# Side-chain recognition of a DUF218 protein by a minibinder

The target was a DUF218 domain-containing protein from Thioclava.

Target sequence: MSTILILGAAVWPDGRPSPALERRTAHALSLWRAGAGSRIVCCGGLGRHAPSEAEVMARLLQEAGVPAEAILREERSTSTYENIAFARACLAEPRVVIVTDPYHAPRAVVIARRLGLEPRADCPDHRASPKARAREGFAWIKLGWWLLRGAPAP

Starting minibinder sequence: QKKKKKVTFQELLDLFDEFMEEYFGEDDDDDDDPIDSRETFRKFMRFMKEKGEGLEFPVDNPDMRLFKRLYGLIFGDPDEFEKEFEKWIESQ

Here is the predicted structure of the unmutated complex.
């Protein structure tokens, strides 16, 4: 049985989920209802606005009827690497289903494999904005630097 | 006195990461407008002046050359970025 791993996205002012956070959480909920995993790990610490990204996702899932014992919060992370690395400490098995946006998923899978997990991505439909594409391009440069030089993981 | 050190590629990545957080924030990700590469570049140069205290940004530094090329590939024109950066250095 795989664990569903939801990667963090912004929390907007007053604790509202950003559209990215909301769509990732909704997609993970549909996977859980379909039996894709027995547990959901919500990843993401405090960003610009309280509460943590993980807390917002966990609340949405509980409000939708997911039992509290199926939900784990990872609230320390501030990067994709940390999302996955800290979530790994909560896992009994290496098989994970990573839920994030489609344009972000390949980088997340590379990180998860390097950390010893057995990932697959399952993402909602969403097209990257120009800013999201630029941000992801830069993130790949940072990952390449990390893989080649042993620099701190992004 | 002469406390400046040559910037490394890692330090450039860190500076640019901080810049991206400040200027592109999560709230801007919903915007489908094209990126104005010239304006973004000018903002980053100002950011480097403000945040890069104690660092030297030499034109011939291999780490600088690598960063400029990768920046230009993401944002459209590495040769234009190089020219604008050289102007910025000379104006300091």
């Amino acid at each position: 049985m795989s664990t569903i791993l939801i990667l963090g996205a912004a929390v907007w002012p007053d604790g509202r989920p950003s559209p990215a956070l909301e769509r990732r959480t909704a997609h993970a909920l549909s996977l859980w209802r379909a039996g894709a995993g027995s547990r959901i790990v919500c990843c993401g610490g405090l960003g610009r606005h309280a509460p943590s990204e993980a807390e917002v996702m966990a609340r949405l899932l509980q409000e939708a009827g997911v039992p509290a014992e199926a939900i784990l919060r990872e609230e320390r992370s501030t990067s994709t690497y940390e999302n996955i690395a800290f979530a790994r400490a909560c896992l009994a098995e290496p098989r994970v289903v990573i839920v994030t946006d489609p344009y972000h998923a390949p980088r997340a899978v590379v990180i998860a494999r390097r950390l010893g997990l057995e990932p697959r991505a399952d993402c909602p439909d969403h097209r990257a904005s120009p800013k999201a594409r630029a941000r992801e391009g830069f993130a790949w440069i940072k990952l390449g630097w990390w893989l080649l030089r042993g620099a701190p993981a992004p | 006195q002469k406390k400046k050190k040559k910037v490394t590629f890692q330090e450039l990545l860190d500076l640019f990461d901080e810049f991206m957080e400040e200027y592109f924030g999560e709230d801007d990700d919903d915007d489908d407008d094209p990126i104005d590469s010239r304006e973004t570049f000018r903002k980053f140069m100002r950011f480097m002046k403000e945040k890069g205290e104690g660092l030297e940004f030499p034109v011939d530094n291999p780490d600088m050359r690598l960063f400029k090329r990768l920046y230009g590939l993401i944002f459209g024109d590495p040769d234009e970025f190089e020219k604008e950066f050289e102007k910025w250095i000379e104006s300091q």

All structures and binding effects were predicted by computer, and none was measured.

## 1. F24→W

The binder mutation F24→W was expected to enhance affinity. In helix 1, phenylalanine had rested against target K131 and R135. Tryptophan kept these partners and also reached A134, suggesting that its broader ring covered more of the nonpolar surface formed by alanine and the stems of the basic side chains. Contacts also changed elsewhere, including a new salt bridge from binder D14 to target K142. This design became the baseline.

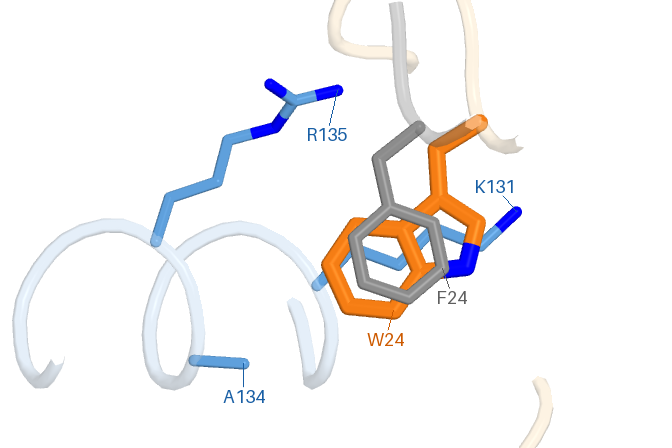
F24→W beside target K131, A134 and R135, with the old side chain gray, the new one orange and target residues blue. Dashes in these pictures mark polar contacts in a single prediction; some don't hold up in repeat predictions, and the text doesn't count them.

## 2. F16→D

With F16→D, predicted affinity fell sharply. The helix 1 phenylalanine had packed against target F138. Aspartate still touched that ring, but probably paid heavily for shedding water beside a nonpolar partner that could not balance its charge. The baseline kept F16.

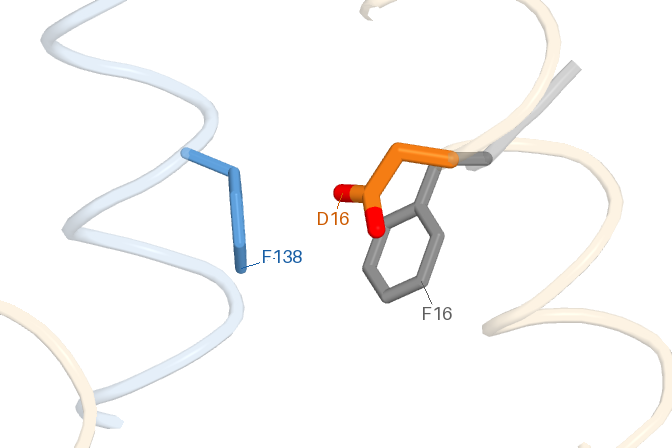
F16→D with target F138.

## 3. W24→D

W24→D was expected to reduce affinity greatly. Aspartate formed a salt bridge with target K131, but gave up tryptophan's packing against A134 and R135, and the binder shifted on the target. Despite its positive charges, this patch apparently valued broad coverage above an ion pair. W24 was retained.

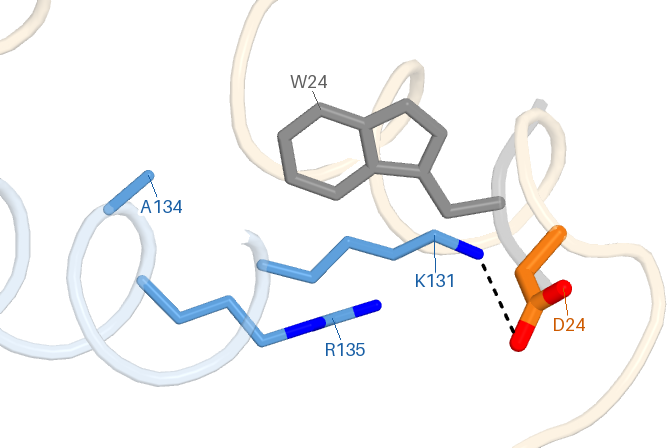
W24→D with target K131, A134 and R135.

## 4. E26→I/F67→M/F75→H

A large loss of affinity was predicted for E26→I/F67→M/F75→H. In the baseline, loop residue E26 touched target A10 and hydrogen-bonded to H49. From binder helix 3, F67 and F75 both met target F138, and F75 also met A134. The variant could not be placed reliably on the target. Weaker aromatic packing was a plausible cause, but the mutations could not be judged separately, and none was kept.

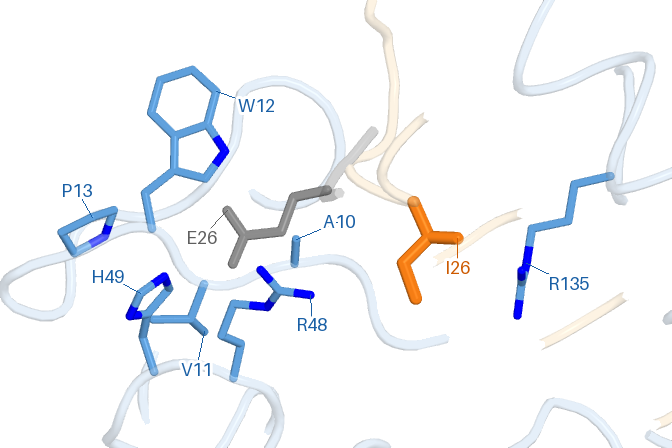
E26→I with target A10, V11, W12, P13, R48, H49 and R135.

## 5. M20→Q

M20→Q was expected to enhance affinity and entered the baseline. Methionine in helix 1 had leaned on target R135, whereas glutamine only grazed A134, R135 and F138, so direct contacts did not explain the gain. The benefit may have been indirect: binder Q10 and L13 regained contact with target W145, and binder E26 formed a salt bridge with target R48, although the bridge from binder D14 to target K142 was lost.

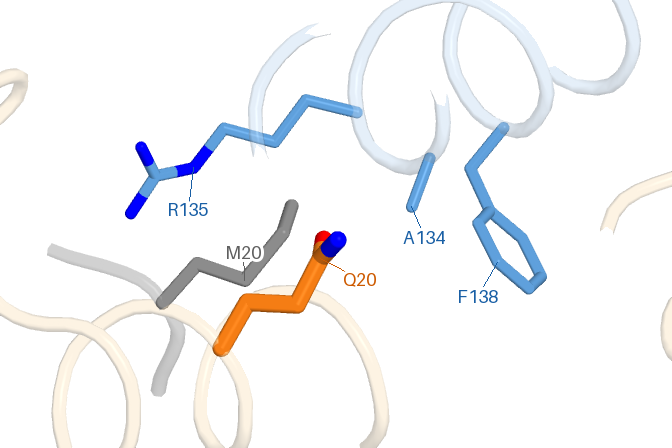
M20→Q with target A134, R135 and F138.

## 6. Q10→M

The mutation Q10→M reduced predicted affinity. Glutamine in helix 1 had hydrogen-bonded to target W145; methionine instead packed against K142, W145 and W146. The wider nonpolar contact may not have repaid the lost hydrogen bond, though binder L13 also left W145 and salt bridges changed elsewhere. Q10 stayed.

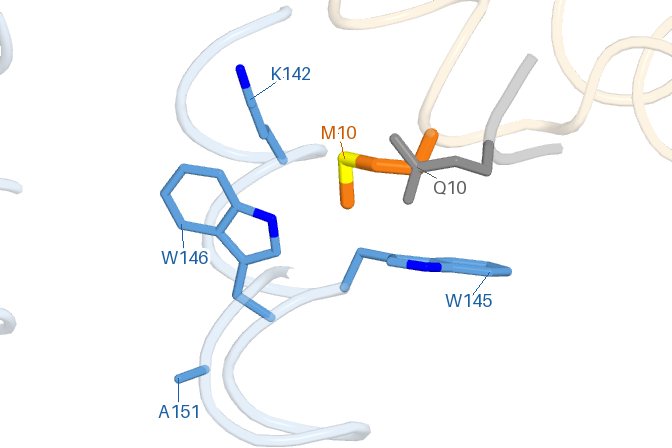
Q10→M with target K142, W145, W146 and A151.

## 7. F9→L/E82→M/F85→M

Together, F9→L/E82→M/F85→M were expected to enhance affinity. At position 9 in helix 1, leucine kept phenylalanine's contact with target W145 but lost I141. In helix 4, E82 had touched target W140 and formed a salt bridge with R133; methionine traded that bridge for packing against E136 and G137 while staying on W140. M85 also remained on W140, without the former ring's contacts to I141 and G144.

Flexible, uncharged side chains may have fitted this stretch of target helix better, but no single mutation could be credited. All three joined the baseline.

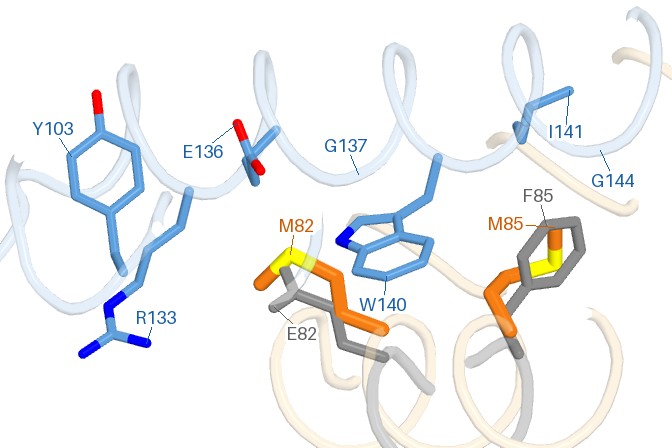
E82→M/F85→M with target Y103, R133, E136, G137, W140, I141 and G144.

## 8. I74→T

Predicted affinity dropped steeply with I74→T. From helix 3, isoleucine had covered target A134, G137, F138 and I141, a nonpolar patch where small residues left room beside larger ones. No dependable binding arrangement emerged with threonine. Although similarly branched, it is shorter and carries a hydroxyl, so it probably filled the space poorly and lacked a polar partner. The baseline retained I74.

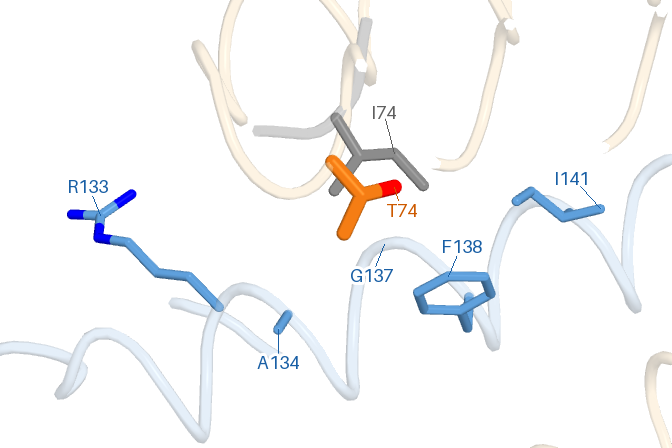
I74→T with target R133, A134, G137, F138 and I141.

## 9. I89→V

I89→V was expected to leave affinity essentially unchanged. Isoleucine in helix 4 had touched target W140, L143, G144 and L147. The shorter valine kept W140 and L147, and a backbone hydrogen bond to target R114 appeared. The lost packing seemed either dispensable or compensated, and the mutation was not adopted.

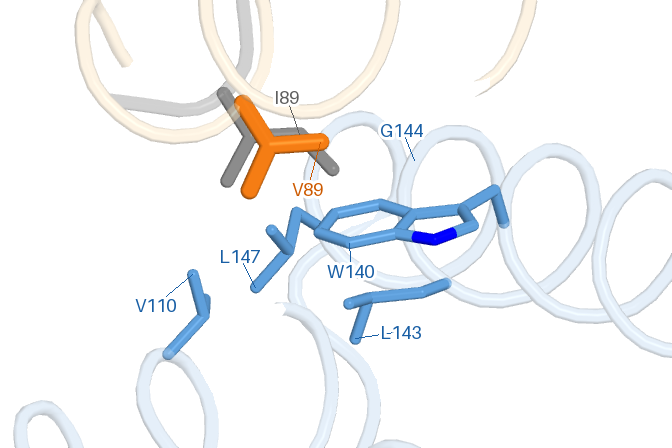
I89→V with target V110, W140, L143, G144 and L147.

## 10. E26→K

The charge reversal E26→K had little effect on predicted affinity. The loop glutamate had hydrogen-bonded to target W12 and H49 and formed a salt bridge with R48, while lysine merely brushed R135. Its neighbours may have compensated, since binder D27 moved onto target W12 and binder D28 engaged target S129 and R135. E26 remained in the baseline.

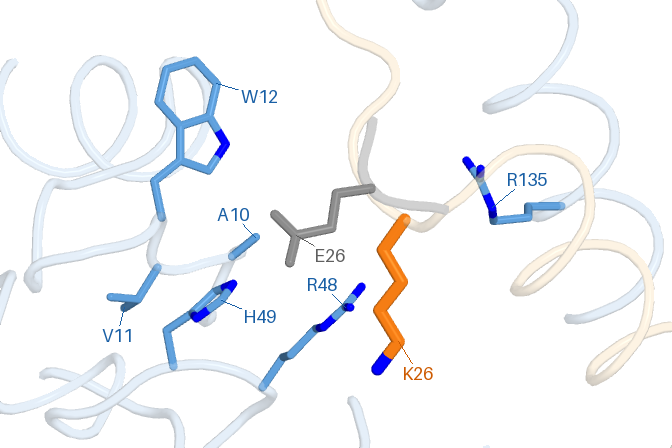
E26→K with target A10, V11, W12, R48, H49 and R135.

## 11. F16→M/D17→E/L70→F

The combination F16→M/D17→E/L70→F was expected to reduce affinity. Each position kept its target partner: in helix 1, M16 met F138 and E17 formed a salt bridge with K142, while F70 in helix 3 met I141. Nearby, however, binder I74 lost contact with target I141, possibly displaced by the new ring. Altered shapes may have worsened the fit, but responsibility could not be assigned to one mutation. The baseline was unchanged.

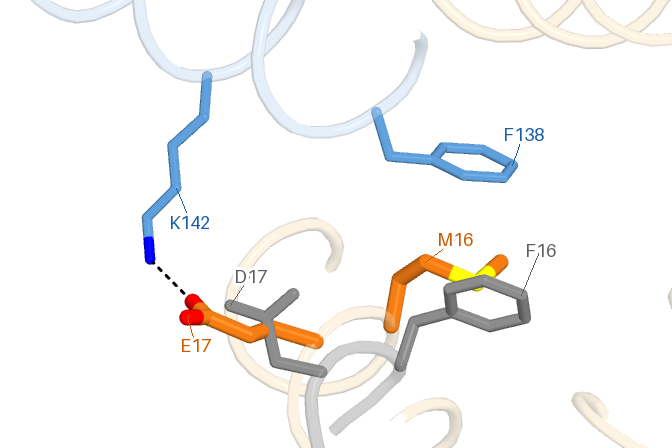
F16→M/D17→E with target F138 and K142.

## 12. W88→F

No appreciable change in affinity was expected from W88→F. Tryptophan in helix 4 had lain against target G144 and L148, and the smaller ring touched only L148. The extra reach to glycine apparently contributed little. W88 was kept.

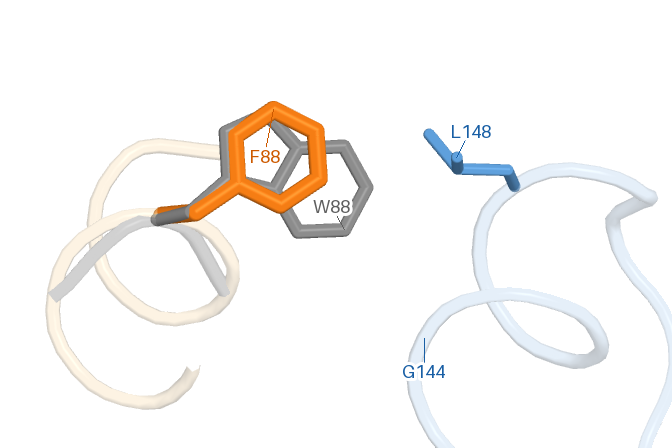
W88→F with target G144 and L148.

## 13. I35→W

For I35→W, the prediction was a marked reduction in affinity. This loop isoleucine had packed against target P130 and K131. Tryptophan left P130 and reached A134, while binder W24 lost its own contact with A134, suggesting that the rings competed for space. Binder D32 also lost its salt bridge to target R127, and binder D29 approached the like-charged target D101. The mutation was discarded.

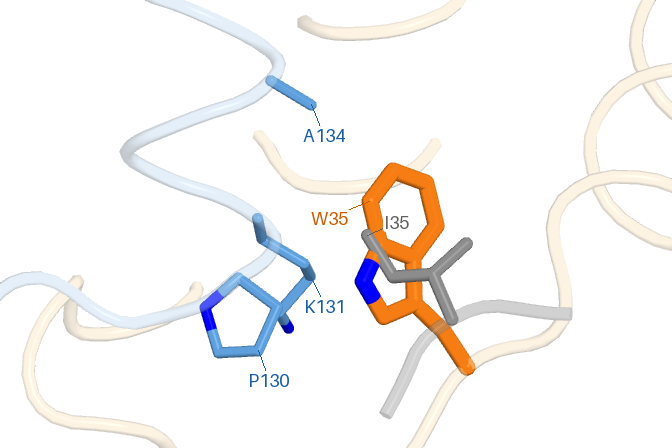
I35→W with target P130, K131 and A134.

## 14. D14→E

Predicted affinity held roughly steady with D14→E. Aspartate in helix 1 had formed a salt bridge with target K142, whereas the longer glutamate made no persistent contact. The bridge was probably of minor value, perhaps because binder D17 paired with the same lysine. The baseline kept D14.

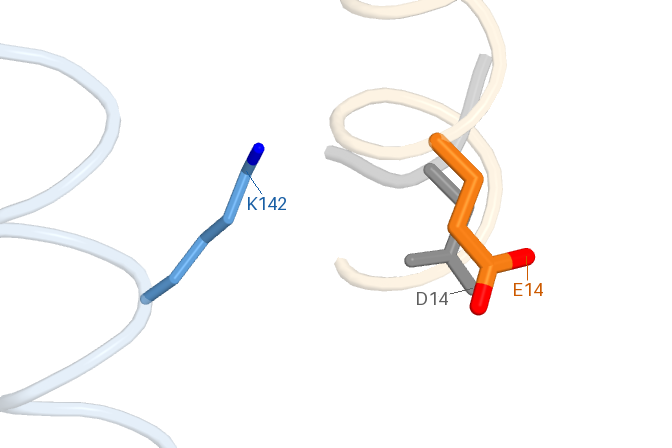
D14→E with target K142.

## 15. L13→E

L13→E was expected to reduce affinity severely. Leucine in helix 1 had packed against target I141 and K142, and its replacement left the binding arrangement uncertain. Although the lysine offered an opposite charge, glutamate probably could not replace leucine's nonpolar packing and was costly to bury beside isoleucine. L13 was retained.

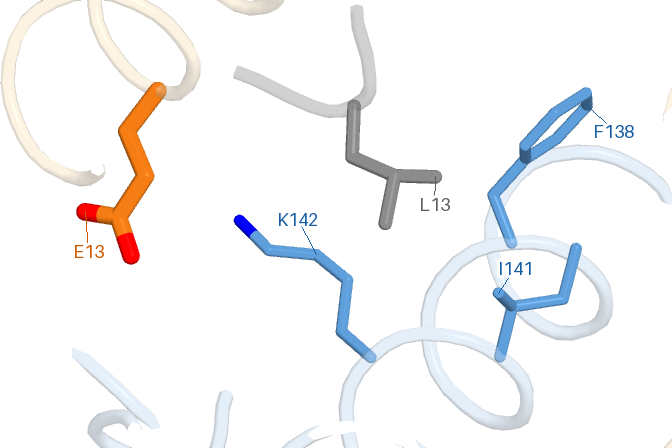
L13→E, laid onto the earlier design's pose, with target F138, I141 and K142.

## 16. I89→A

With I89→A, affinity was expected to remain about the same. Alanine gave up isoleucine's contacts with target W140, L143, G144 and L147 and touched V110 instead. Binder E86 gained contact with target P106, while binder E90 lost its salt bridge to target R113. As with valine, this part of helix 4 seemed able to accommodate a smaller side chain. The baseline stood.

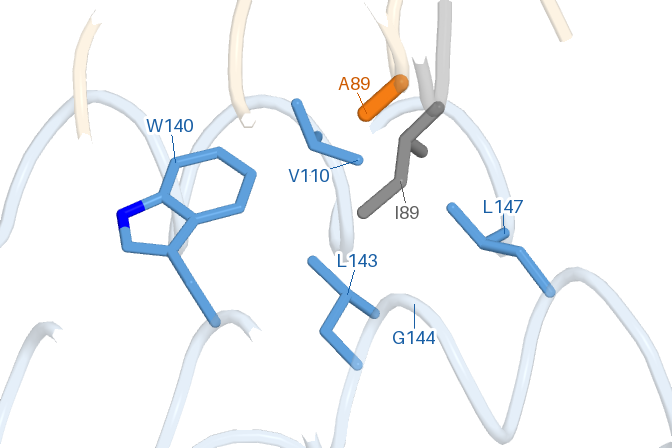
I89→A with target V110, W140, L143, G144 and L147.

## What the predictions favored

The best design was that of trial 7, carrying F9→L/M20→Q/F24→W/E82→M/F85→M. Its interface was modelled with confidence, and its predicted affinity was far higher than that of the starting design.

Final sequence: QKKKKKVTLQELLDLFDEFQEEYWGEDDDDDDDPIDSRETFRKFMRFMKEKGEGLEFPVDNPDMRLFKRLYGLIFGDPDEFMKEMEKWIESQ

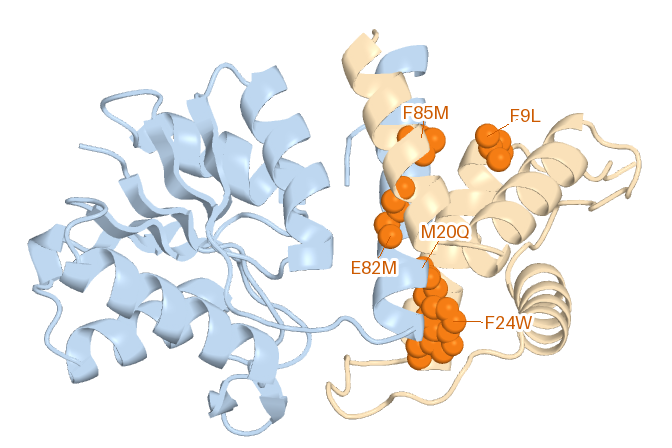
The final complex, with the target pale blue, the binder pale orange and side chains that differ from the start shown as orange spheres.

The predictions favored well-fitted nonpolar coverage of the target's helical surface from P130 to W145. On the binder, this meant leucine at 13 against I141 and K142, phenylalanine at 16 against F138, and isoleucine at 74 over A134, G137, F138 and I141. A broad aromatic ring was preferred at 24, across K131, A134 and R135, with the more compact isoleucine at 35 beside P130. Glutamine was favored over methionine at both 10 and 20. Leucine at 9 and methionines at 82 and 85 were supported only as a set.

The changes to avoid were acidic residues at binder positions 13, 16 and 24, even near a target lysine, a small polar residue at 74, and a bulky ring at 35. Replacing F67 and F75 was disfavored, though tested only together with a mutation at 26. By contrast, the salt bridges from 14 and 26 and some of the bulk at 88 and 89 could each be given up with little change in predicted affinity.